Student: The target is an anti-anti-sigma factor from Gammaproteobacteria: MRPGQILVADHAGVYVIKMVGDVRLTLCISFDQFIDTMFSRDDFCDVMFDLSEAEAIDSTTLGLMAKIALQGREEKGITPVIFSNNDSINRLLQTMGFQEIFTIVSDLEAPVQPEQPLAMDATEEQQVKEKVIEAHKILMGLNQDNRETFRNLVKMLEER

The starting antibody Fv, with heavy (HC) and light (LC) chains each numbered sequentially, is: VH: QVQLKESGPGLVAPSQSLSITCTVSGFSSSIYFDNWIRQPPGKGLEWLGMIGSFGDLFYNSALKSRLSITKDNSKSQVFLKMNSLQTDDTARYYCARVPFYAPTALVMQYWGQGTLVTVSA VL: DIQMTQTTSSLSASLGDRVTISCRASHDIRRDLNWYQQKPDGTLKLLIYYASRLYSGVPSRFSGSGSGTDYSLTISNLEQEDVATYFCQQSDDVPWTFGGGTKLEIK

The two are predicted to dock like this:
């Protein structure tokens, strides 16, 4: 598998987030910071995901994607599009219940090709841990199967 | 693939301290919990505690006053220290890893071979 | 602390038999129940997790069942290599705890 990257760009307030290779929690701080920046922009109007080059996406990254969908629905009334043409990624998305918060398509082309990668996390373990907890709680809120899948991880990360 | 190996002292006198090192090699998930388990000769398994990849610590409450679990991520090592050893601390000591990857349940998928520690005068 | 009980400490059976090993928890553990095999040389391996899910590479003659406080491991078509001690373990709450083990022998 290729090392994971998250590439971003916007065109006239439409953001494209492209995921390449084996996307892991090492990008979670940069990705969450990007989420905050994107929603803070006055011209923000829509977001889409290009997963056509993703080989694996960890559950922390999936939780942050769900954060975008839930916040976009609440603040802007949008349902983001996911472009995905990989059967294993599509099954992962369906297992997490993403068809309920995204429009998943197999034949869409993005309005711009992202070239700017997000930086890898070199930050403190506690900051990453807090983001991992947040992301999994968001997934747990999507449906009962996710709640059962992730409840013990979240419980253990929150206990001392 | 993922391999764990315990390294310990073999023989220790009563009242002394035990130190065991677990060395982890091979590819693993970014989120994991490393566990210590012991088995006295002819007896069952006793969970001693674990340390998570973020440093979260959990101890068997009955032994907590004598136990310390630490790690060194740069060397891929986890350490067990137990103070005030007695002869009934004679056991095979195992380390085991819970990778949070697949399966999605929290389960000790990878086990070391165990190292025998004998506490004898 | 959650206590795990395996009331049968040893069990003797013939090749080809179907055997069932029981495990009881003191509290509902919500199927957070794992089964491990310990060979006579001390080697430990995961067999079953989440009460009934077969771990990768484990023969399909092993199966698990149960919910709430009562769980079991079944070995169908017993083979010589199945001579081992079998432990249940709960992962619902810390401290994690094991059953006392059930030693299986072939007569």
């Amino acid at each position: 598998m290729r090392p994971g990257q998250i590439l971003v760009a916007d065109h006239a307030g439409v953001y494209v987030i492209k995921m390449v290779g084996d996307v892991r929690l090492t990008l979670c701080i940069s990705f969450d910071q990007f989420i905050d920046t994107m929603f803070s922009r006055d011209d923000f109007c829509d977001v889409m995901f290009d997963l056509s080059e993703a080989e694996a996406i960890d559950s922390t990254t999936l939780g942050l994607m769900a954060k975008i969908a839930l916040q976009g629905r609440e603040e802007k009334g949008i349902t983001p599009v996911i472009f995905s043409n990989n059967d294993s990624i599509n099954r992962l998305l369906q297992t997490m219940g993403f068809q309920e918060i995204f429009t998943i398509v197999s034949d869409l082309e993005a309005p711009v090709q992202p070239e700017q990668p997000l930086a890898m996390d070199a930050t403190e373990e506690q900051q990453v841990k807090e983001k991992v907890i947040e992301a999994h709680k968001i997934l747990m809120g999507l449906n009962q199967d996710n709640r059962e899948t992730f409840r013990n991880l979240v419980k253990m990360l929150e206990e001392r | 693939q993922v391999q764990l190996k315990e390294s310990g002292p073999g023989l220790v006198a009563p009242s002394q301290s035990l130190s065991i090192t677990c060395t982890v090699s091979g590819f693993s998930s970014s989120i994991y919990f490393d566990n210590w388990i012991r088995q006295p000769p002819g007896k069952g398994l006793e969970w001693l505690g674990m340390i998570g990849s973020f440093g979260d610590l959990f101890y068997n409450s009955a032994l907590k006053s004598r136990l310390s679990i630490t790690k060194d991520n740069s060397k891929s090592q986890v350490f067990l220290k137990m103070n005030s050893l007695q002869t009934d601390d004679t056991a095979r000591y195992y380390c085991a890893r819970v990778p949070f990857y697949a399966p999605t349940a929290l389960v000790m998928q990878y086990w070391g071979q165990g190292t025998l520690v004998t506490v004898s005068a | 602390d959650i206590q795990m009980t395996q009331t049968t400490s040893s069990l003797s059976a013939s090749l080809g038999d179907r055997v069932t090993i029981s495990c009881r928890a003191s509290h509902d553990i919500r199927r957070d129940l794992n089964w491990y095999q310990q060979k006579p040389d001390g080697t430990l391996k995961l067999l079953i997790y989440y009460a009934s899910r077969l771990y990768s590479g484990v023969p399909s003659r092993f199966s698990g069942s149960g919910s709430g406080t009562d769980y079991s491991l079944t070995i169908s078509n017993l083979e010589q290599e199945d001579v081992a001690t079998y432990f249940c373990q709960q992962s619902d709450d810390v401290p994690w705890t094991f059953g006392g083990g059930t030693k299986l022998e072939i007569k």

Tutor: Every structure and binding effect here is a computed prediction, not a measurement.

Student: Would HC F54→P give me a better binder than I have now?

Tutor: No, a worse one is predicted. In CDR-H2, F54 packs against target E125, V128, K129, V132 and L157. Proline keeps only K129, and the pose shifts, probably because its small ring cannot fill that space.

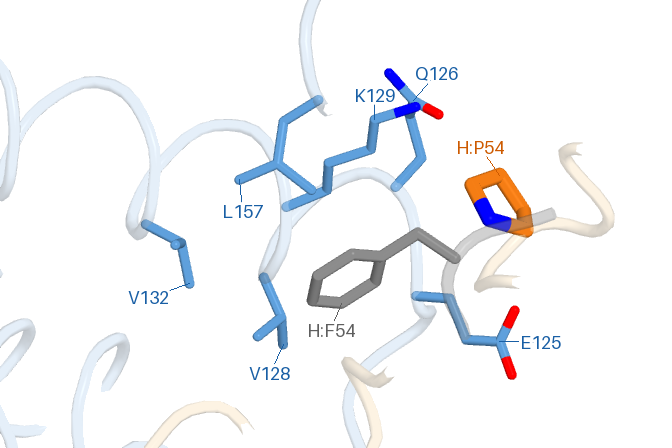
HC F54→P near target E125, V128, K129, V132 and L157, with the old side chain gray, the new orange and target residues blue. Each close-up shows one of several predicted models, with close polar atoms joined by dashes; the description keeps to bonds found in a majority of the models.

Student: What do HC F33→L and LC D32→W together do to complex formation?

Tutor: It is predicted to be strongly disfavoured. In the baseline, HC F33 in CDR-H1 rests on target L153 and M156, while LC D32 in CDR-L1 forms a salt bridge with target R151 and a hydrogen bond with N152. The variant has no reliable pose. Lost packing or lost charge pairing could be responsible, but the edits cannot be separated.

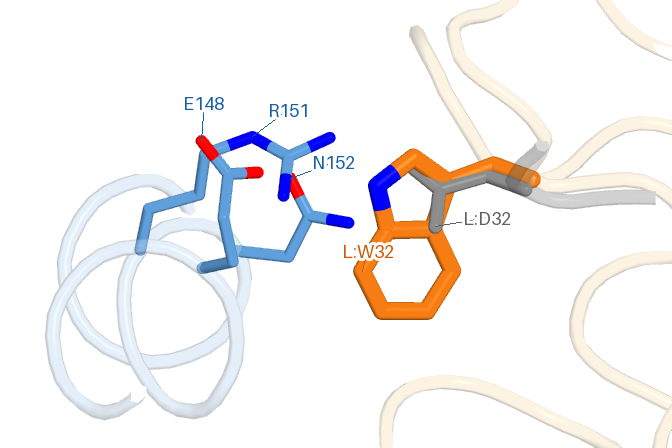
LC D32→W, laid onto the baseline pose, near target E148, R151 and N152.

Student: What's the binding outcome of HC F54→Y?

Tutor: A large predicted reduction, with no trustworthy pose. Tyrosine adds only a hydroxyl, so I infer that the snug site around target V128, V132 and L157 cannot accommodate an extra polar group.

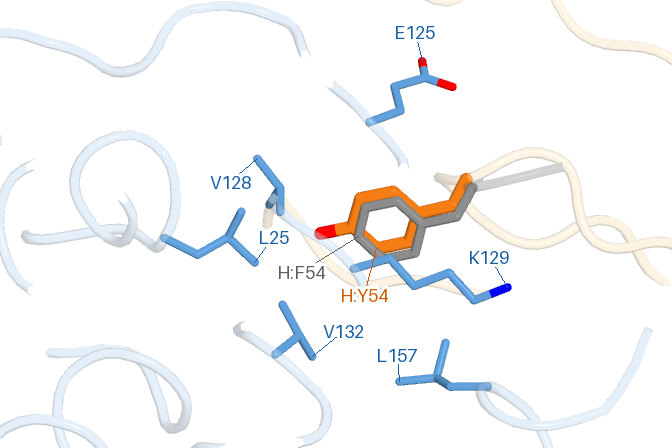
HC F54→Y near target L25, E125, V128, K129, V132 and L157.

Student: Does LC D32→T improve complementarity at the interface?

Tutor: No, predicted binding worsens. Threonine loses the salt bridge to target R151 and only grazes N152. LC S91 gains a backbone hydrogen bond to that asparagine, but this apparently cannot replace the aspartate's charge pairing and hydrogen bond.

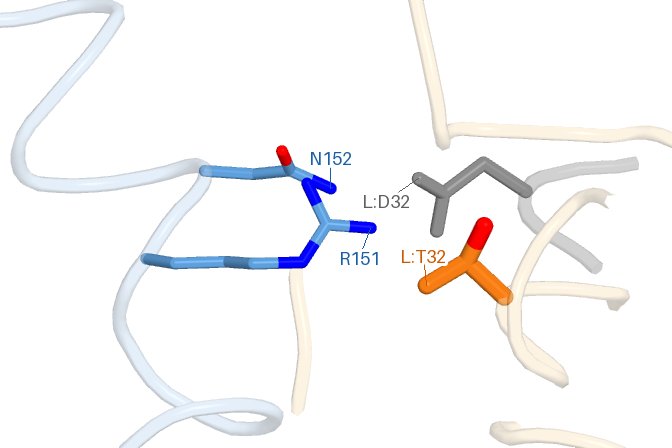
LC D32→T beside target R151 and N152.

Student: Would ordering LC R31→K get me a better binder?

Tutor: No, an equivalent one is expected. Neither side chain at this CDR-L1 position holds a steady target contact, and the charge is conserved. The baseline keeps arginine.

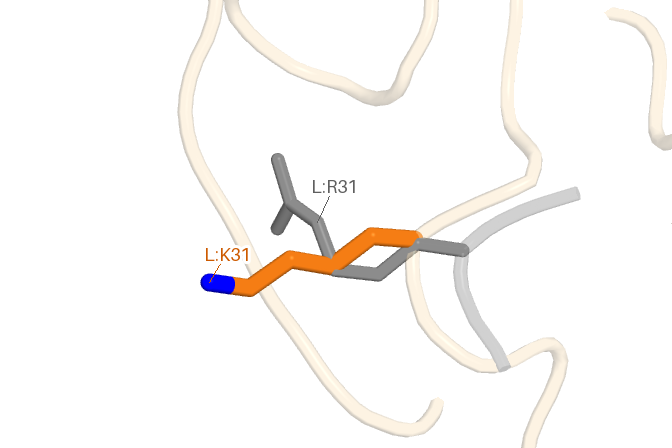
LC R31→K, with no target residue close enough to draw.

Student: Predict the effect of HC F100→W on complex formation.

Tutor: It is predicted to be essentially unaffected. In CDR-H3, F100 packs against target F150 and L153. Tryptophan keeps both and adds T149, while HC F58 loses contact with target E159. The larger ring seems to fit without any net benefit, so F100 stays.

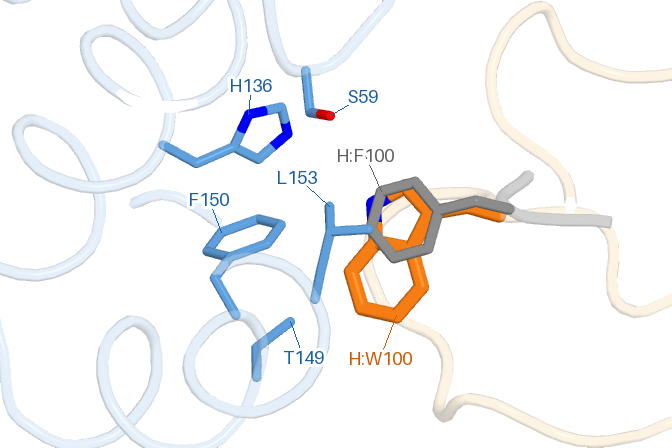
HC F100→W near target S59, H136, T149, F150 and L153.

Student: What's the outcome of LC D92→W?

Tutor: No meaningful shift in predicted binding. This CDR-L3 residue trades its salt bridge with target R151 for packing against it, and keeps its backbone hydrogen bond to K155. Some like-charge encounters also disappear, including LC R30 with target R151 and K155. These changes may cancel, and D92 remains.

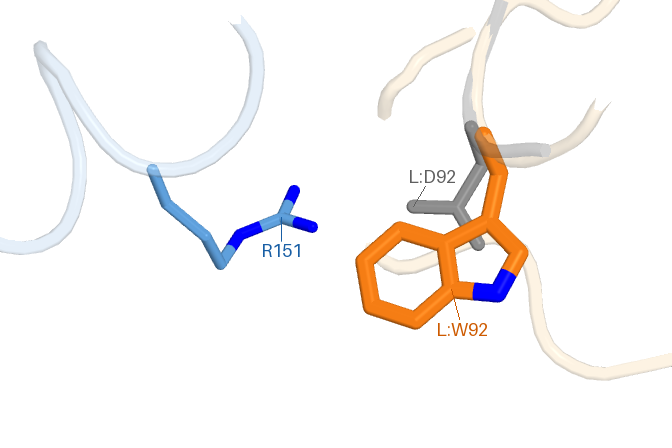
LC D92→W beside target R151.

Student: Does HC I31→L make for a better fit?

Tutor: No, modelled binding is about the same. Isoleucine in CDR-H1 touches target L25, whereas leucine touches L153. One hydrophobic contact replaces another, and the baseline stands.

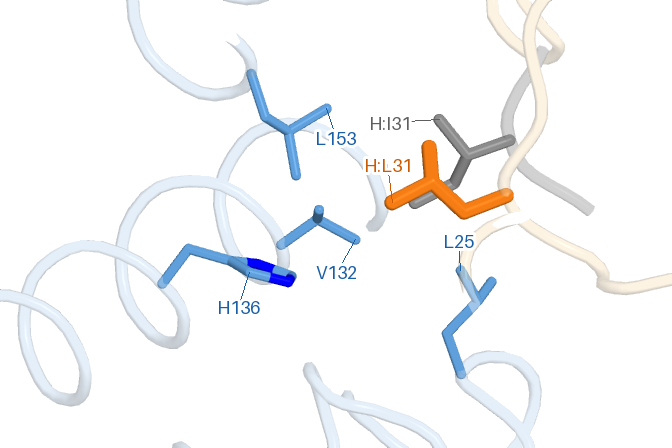
HC I31→L near target L25, V132, H136 and L153.

Student: Would HC D56→N give me a better binder?

Tutor: Yes, a better one is predicted. This CDR-H2 aspartate forms a salt bridge with target K129. Asparagine instead hydrogen-bonds to the backbone of target M156, L157 and E159, and packs on L157. Its amide can donate hydrogen bonds, which aspartate cannot, and that probably suits the exposed carbonyls where the helix ends. Framework residue HC K71 also gains a salt bridge with target E125. This becomes the baseline.

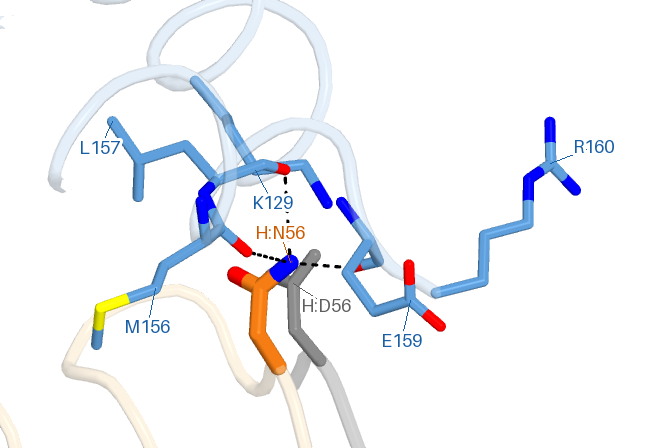
HC D56→N near target K129, M156, L157, E159 and R160.

Student: How do HC A105→R and LC D92→E together affect complex formation?

Tutor: It is predicted to be favoured. In CDR-H3, A105 has no steady target contact, but arginine reaches target E148 with a salt bridge and a hydrogen bond to its backbone, despite lying near the positive R151. The longer LC E92 keeps the salt bridge to target R151, and LC R30 gains one with target E148. Better charge pairing is plausible, though neither edit can take the credit alone. Both enter the baseline.

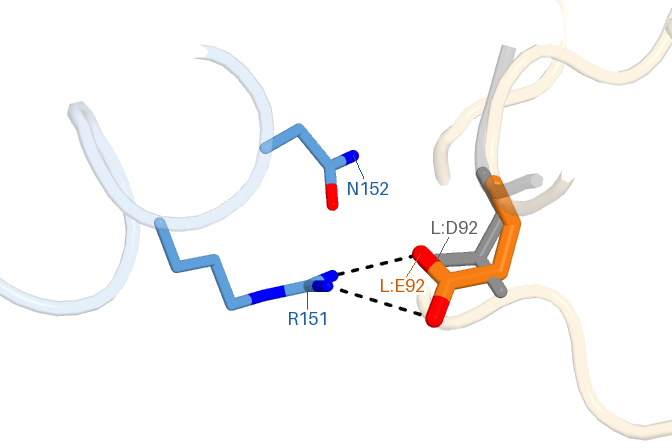
LC D92→E beside target R151 and N152.

Student: What's the binding outcome of HC F100→I?

Tutor: A predicted reduction. Isoleucine holds on to target L153 but loses F150, and HC R105 loses its salt bridge to target E148. Since both phenylalanine and tryptophan reach target F150, this position seems to need the span of an aromatic ring.

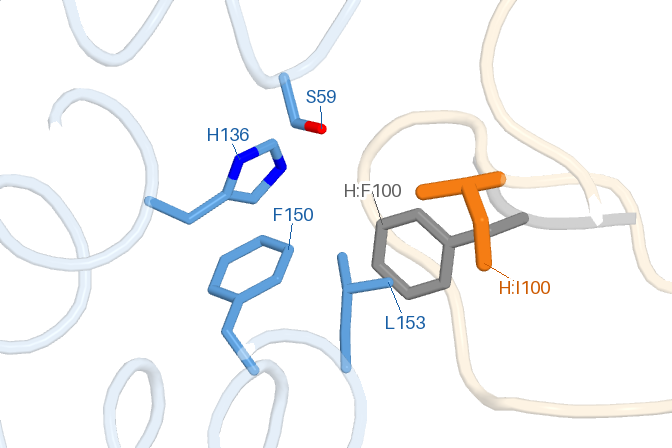
HC F100→I near target S59, H136, F150 and L153.

Student: Does HC S53→L improve complementarity?

Tutor: No, predicted binding is essentially unchanged. This CDR-H2 serine only brushes target E125, and leucine merely brushes E125 and L25. The added bulk finds little to pack against, so serine stays.

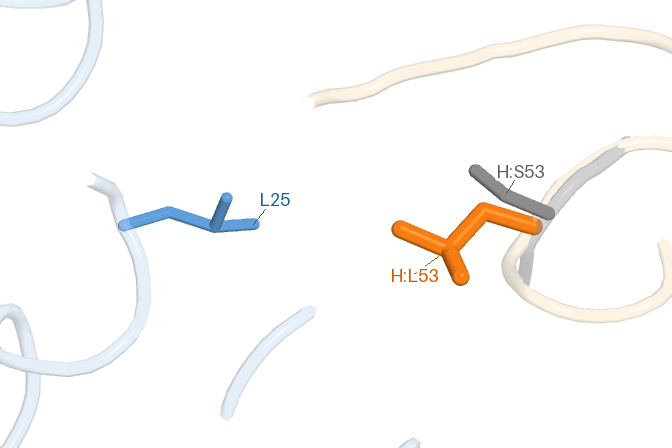
HC S53→L beside target L25.

Student: Would ordering HC S29→P get me a better binder?

Tutor: Yes, it is expected to bind better. In CDR-H1, serine hardly meets target R24. Proline makes a backbone hydrogen bond to R24 and packs on T26, perhaps because it holds the loop in a suitable shape. HC S28 now packs on target R24 too, and LC E92 gains hydrogen bonds to target N152. The gain comes even though HC R105 loses its bonds to target E148. Proline joins the baseline.

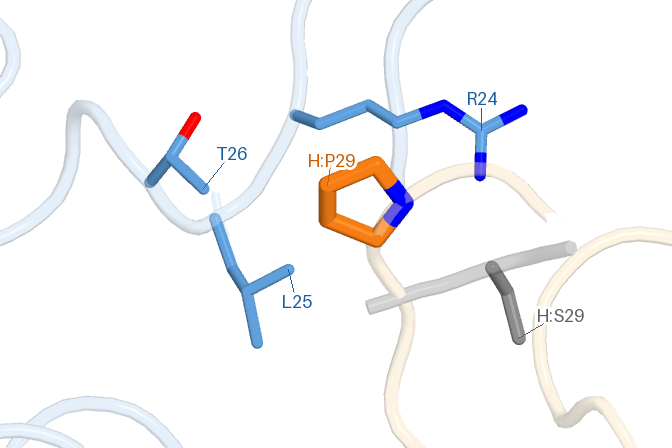
HC S29→P, with the old binder laid onto the new pose, near target R24, L25 and T26.

Student: Predict what HC F54→I does to complex formation.

Tutor: It is predicted to be strongly disfavoured. Isoleucine still touches target K129, V132 and L157 but loses E125 and V128, and HC P29 loses its hold on target R24 and T26. With proline and tyrosine also faring poorly, the site appears to need phenylalanine's flat, nonpolar shape, beyond hydrophobicity alone.

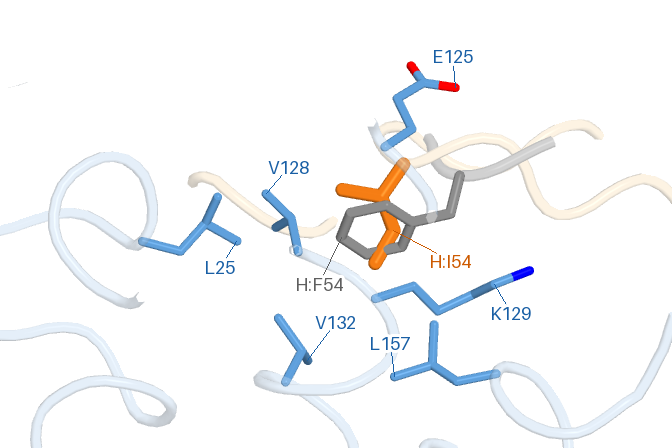
HC F54→I near target L25, E125, V128, K129, V132 and L157.

Student: What's the outcome of HC F33→D?

Tutor: A large reduction in predicted binding, with no dependable pose. The edit removes the ring lying on target L153 and M156 and offers that hydrophobic patch a charge, which is probably costly to bury. This shows that position 33 is sensitive by itself, though it doesn't settle what leucine did in the earlier pair.

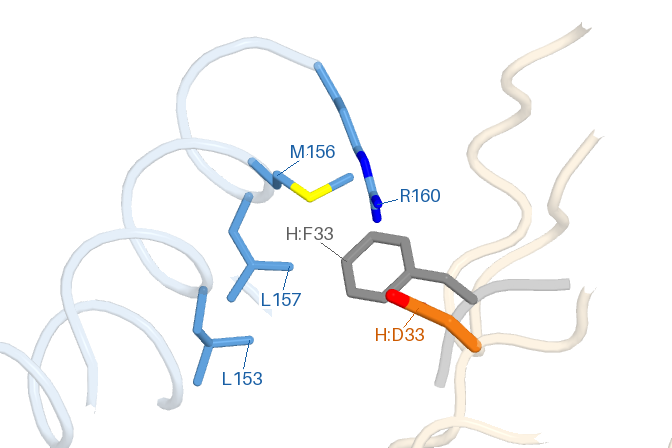
HC F33→D near target L153, M156, L157 and R160.

Student: Does HC L57→I improve the fit?

Tutor: No, computed binding hardly moves. This CDR-H2 leucine only skims target R160, and isoleucine makes no steady contact. HC N56 picks up a hydrogen bond to target K129, with no evident benefit. Leucine stays.

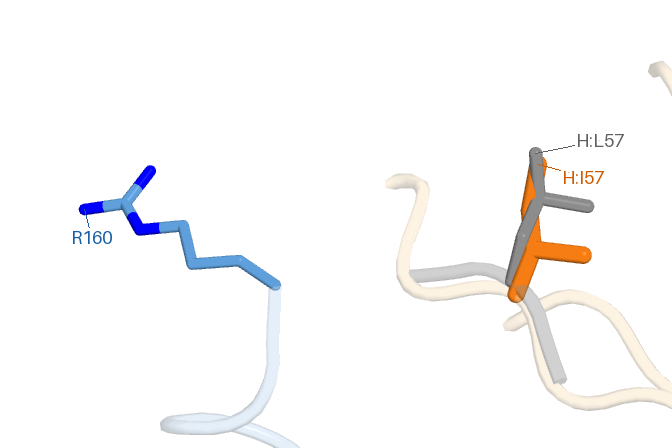
HC L57→I beside target R160.

Student: Which design comes out best overall?

Tutor: The one carrying HC S29→P, HC D56→N, HC A105→R and LC D92→E. It has a confidently modelled interface and is predicted to bind far better than the start.

Its sequence is: VH: QVQLKESGPGLVAPSQSLSITCTVSGFSPSIYFDNWIRQPPGKGLEWLGMIGSFGNLFYNSALKSRLSITKDNSKSQVFLKMNSLQTDDTARYYCARVPFYAPTRLVMQYWGQGTLVTVSA VL: DIQMTQTTSSLSASLGDRVTISCRASHDIRRDLNWYQQKPDGTLKLLIYYASRLYSGVPSRFSGSGSGTDYSLTISNLEQEDVATYFCQQSEDVPWTFGGGTKLEIK

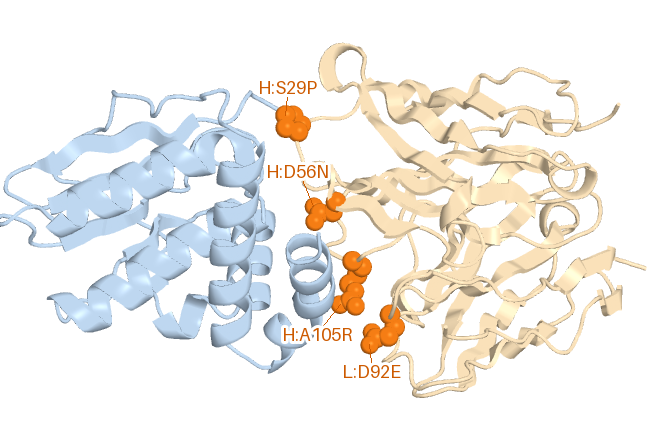
The final complex, with the target pale blue, the binder pale orange and side chains that differ from the start as orange spheres.

Student: What does this target want from a binder?

Tutor: The predictions favour an aromatic core: HC F54 against target V128, V132, L157 and their neighbours, HC F33 on target L153 and M156, and phenylalanine or tryptophan at HC 100 against target F150 and L153. HC M50, F58 and L106 and LC W96 also surround target M156, though they are untested.

Around that core, they favour an amide at HC 56 for the backbone at the end of the target's helix, proline at HC 29 beside target R24 and T26, and aspartate at LC 32 for target R151 and N152. HC R105 and LC E92 are supported only as a pair, and the arginine's bonds to target E148 do not persist in the final model.

The modest swaps at HC 31, 53 and 57 and LC 31 offer no predicted gain. What the predictions advise against is shrinking the rings at HC 54 or 100, adding a hydroxyl at HC 54, putting a negative charge at HC 33, or giving up the one at LC 32.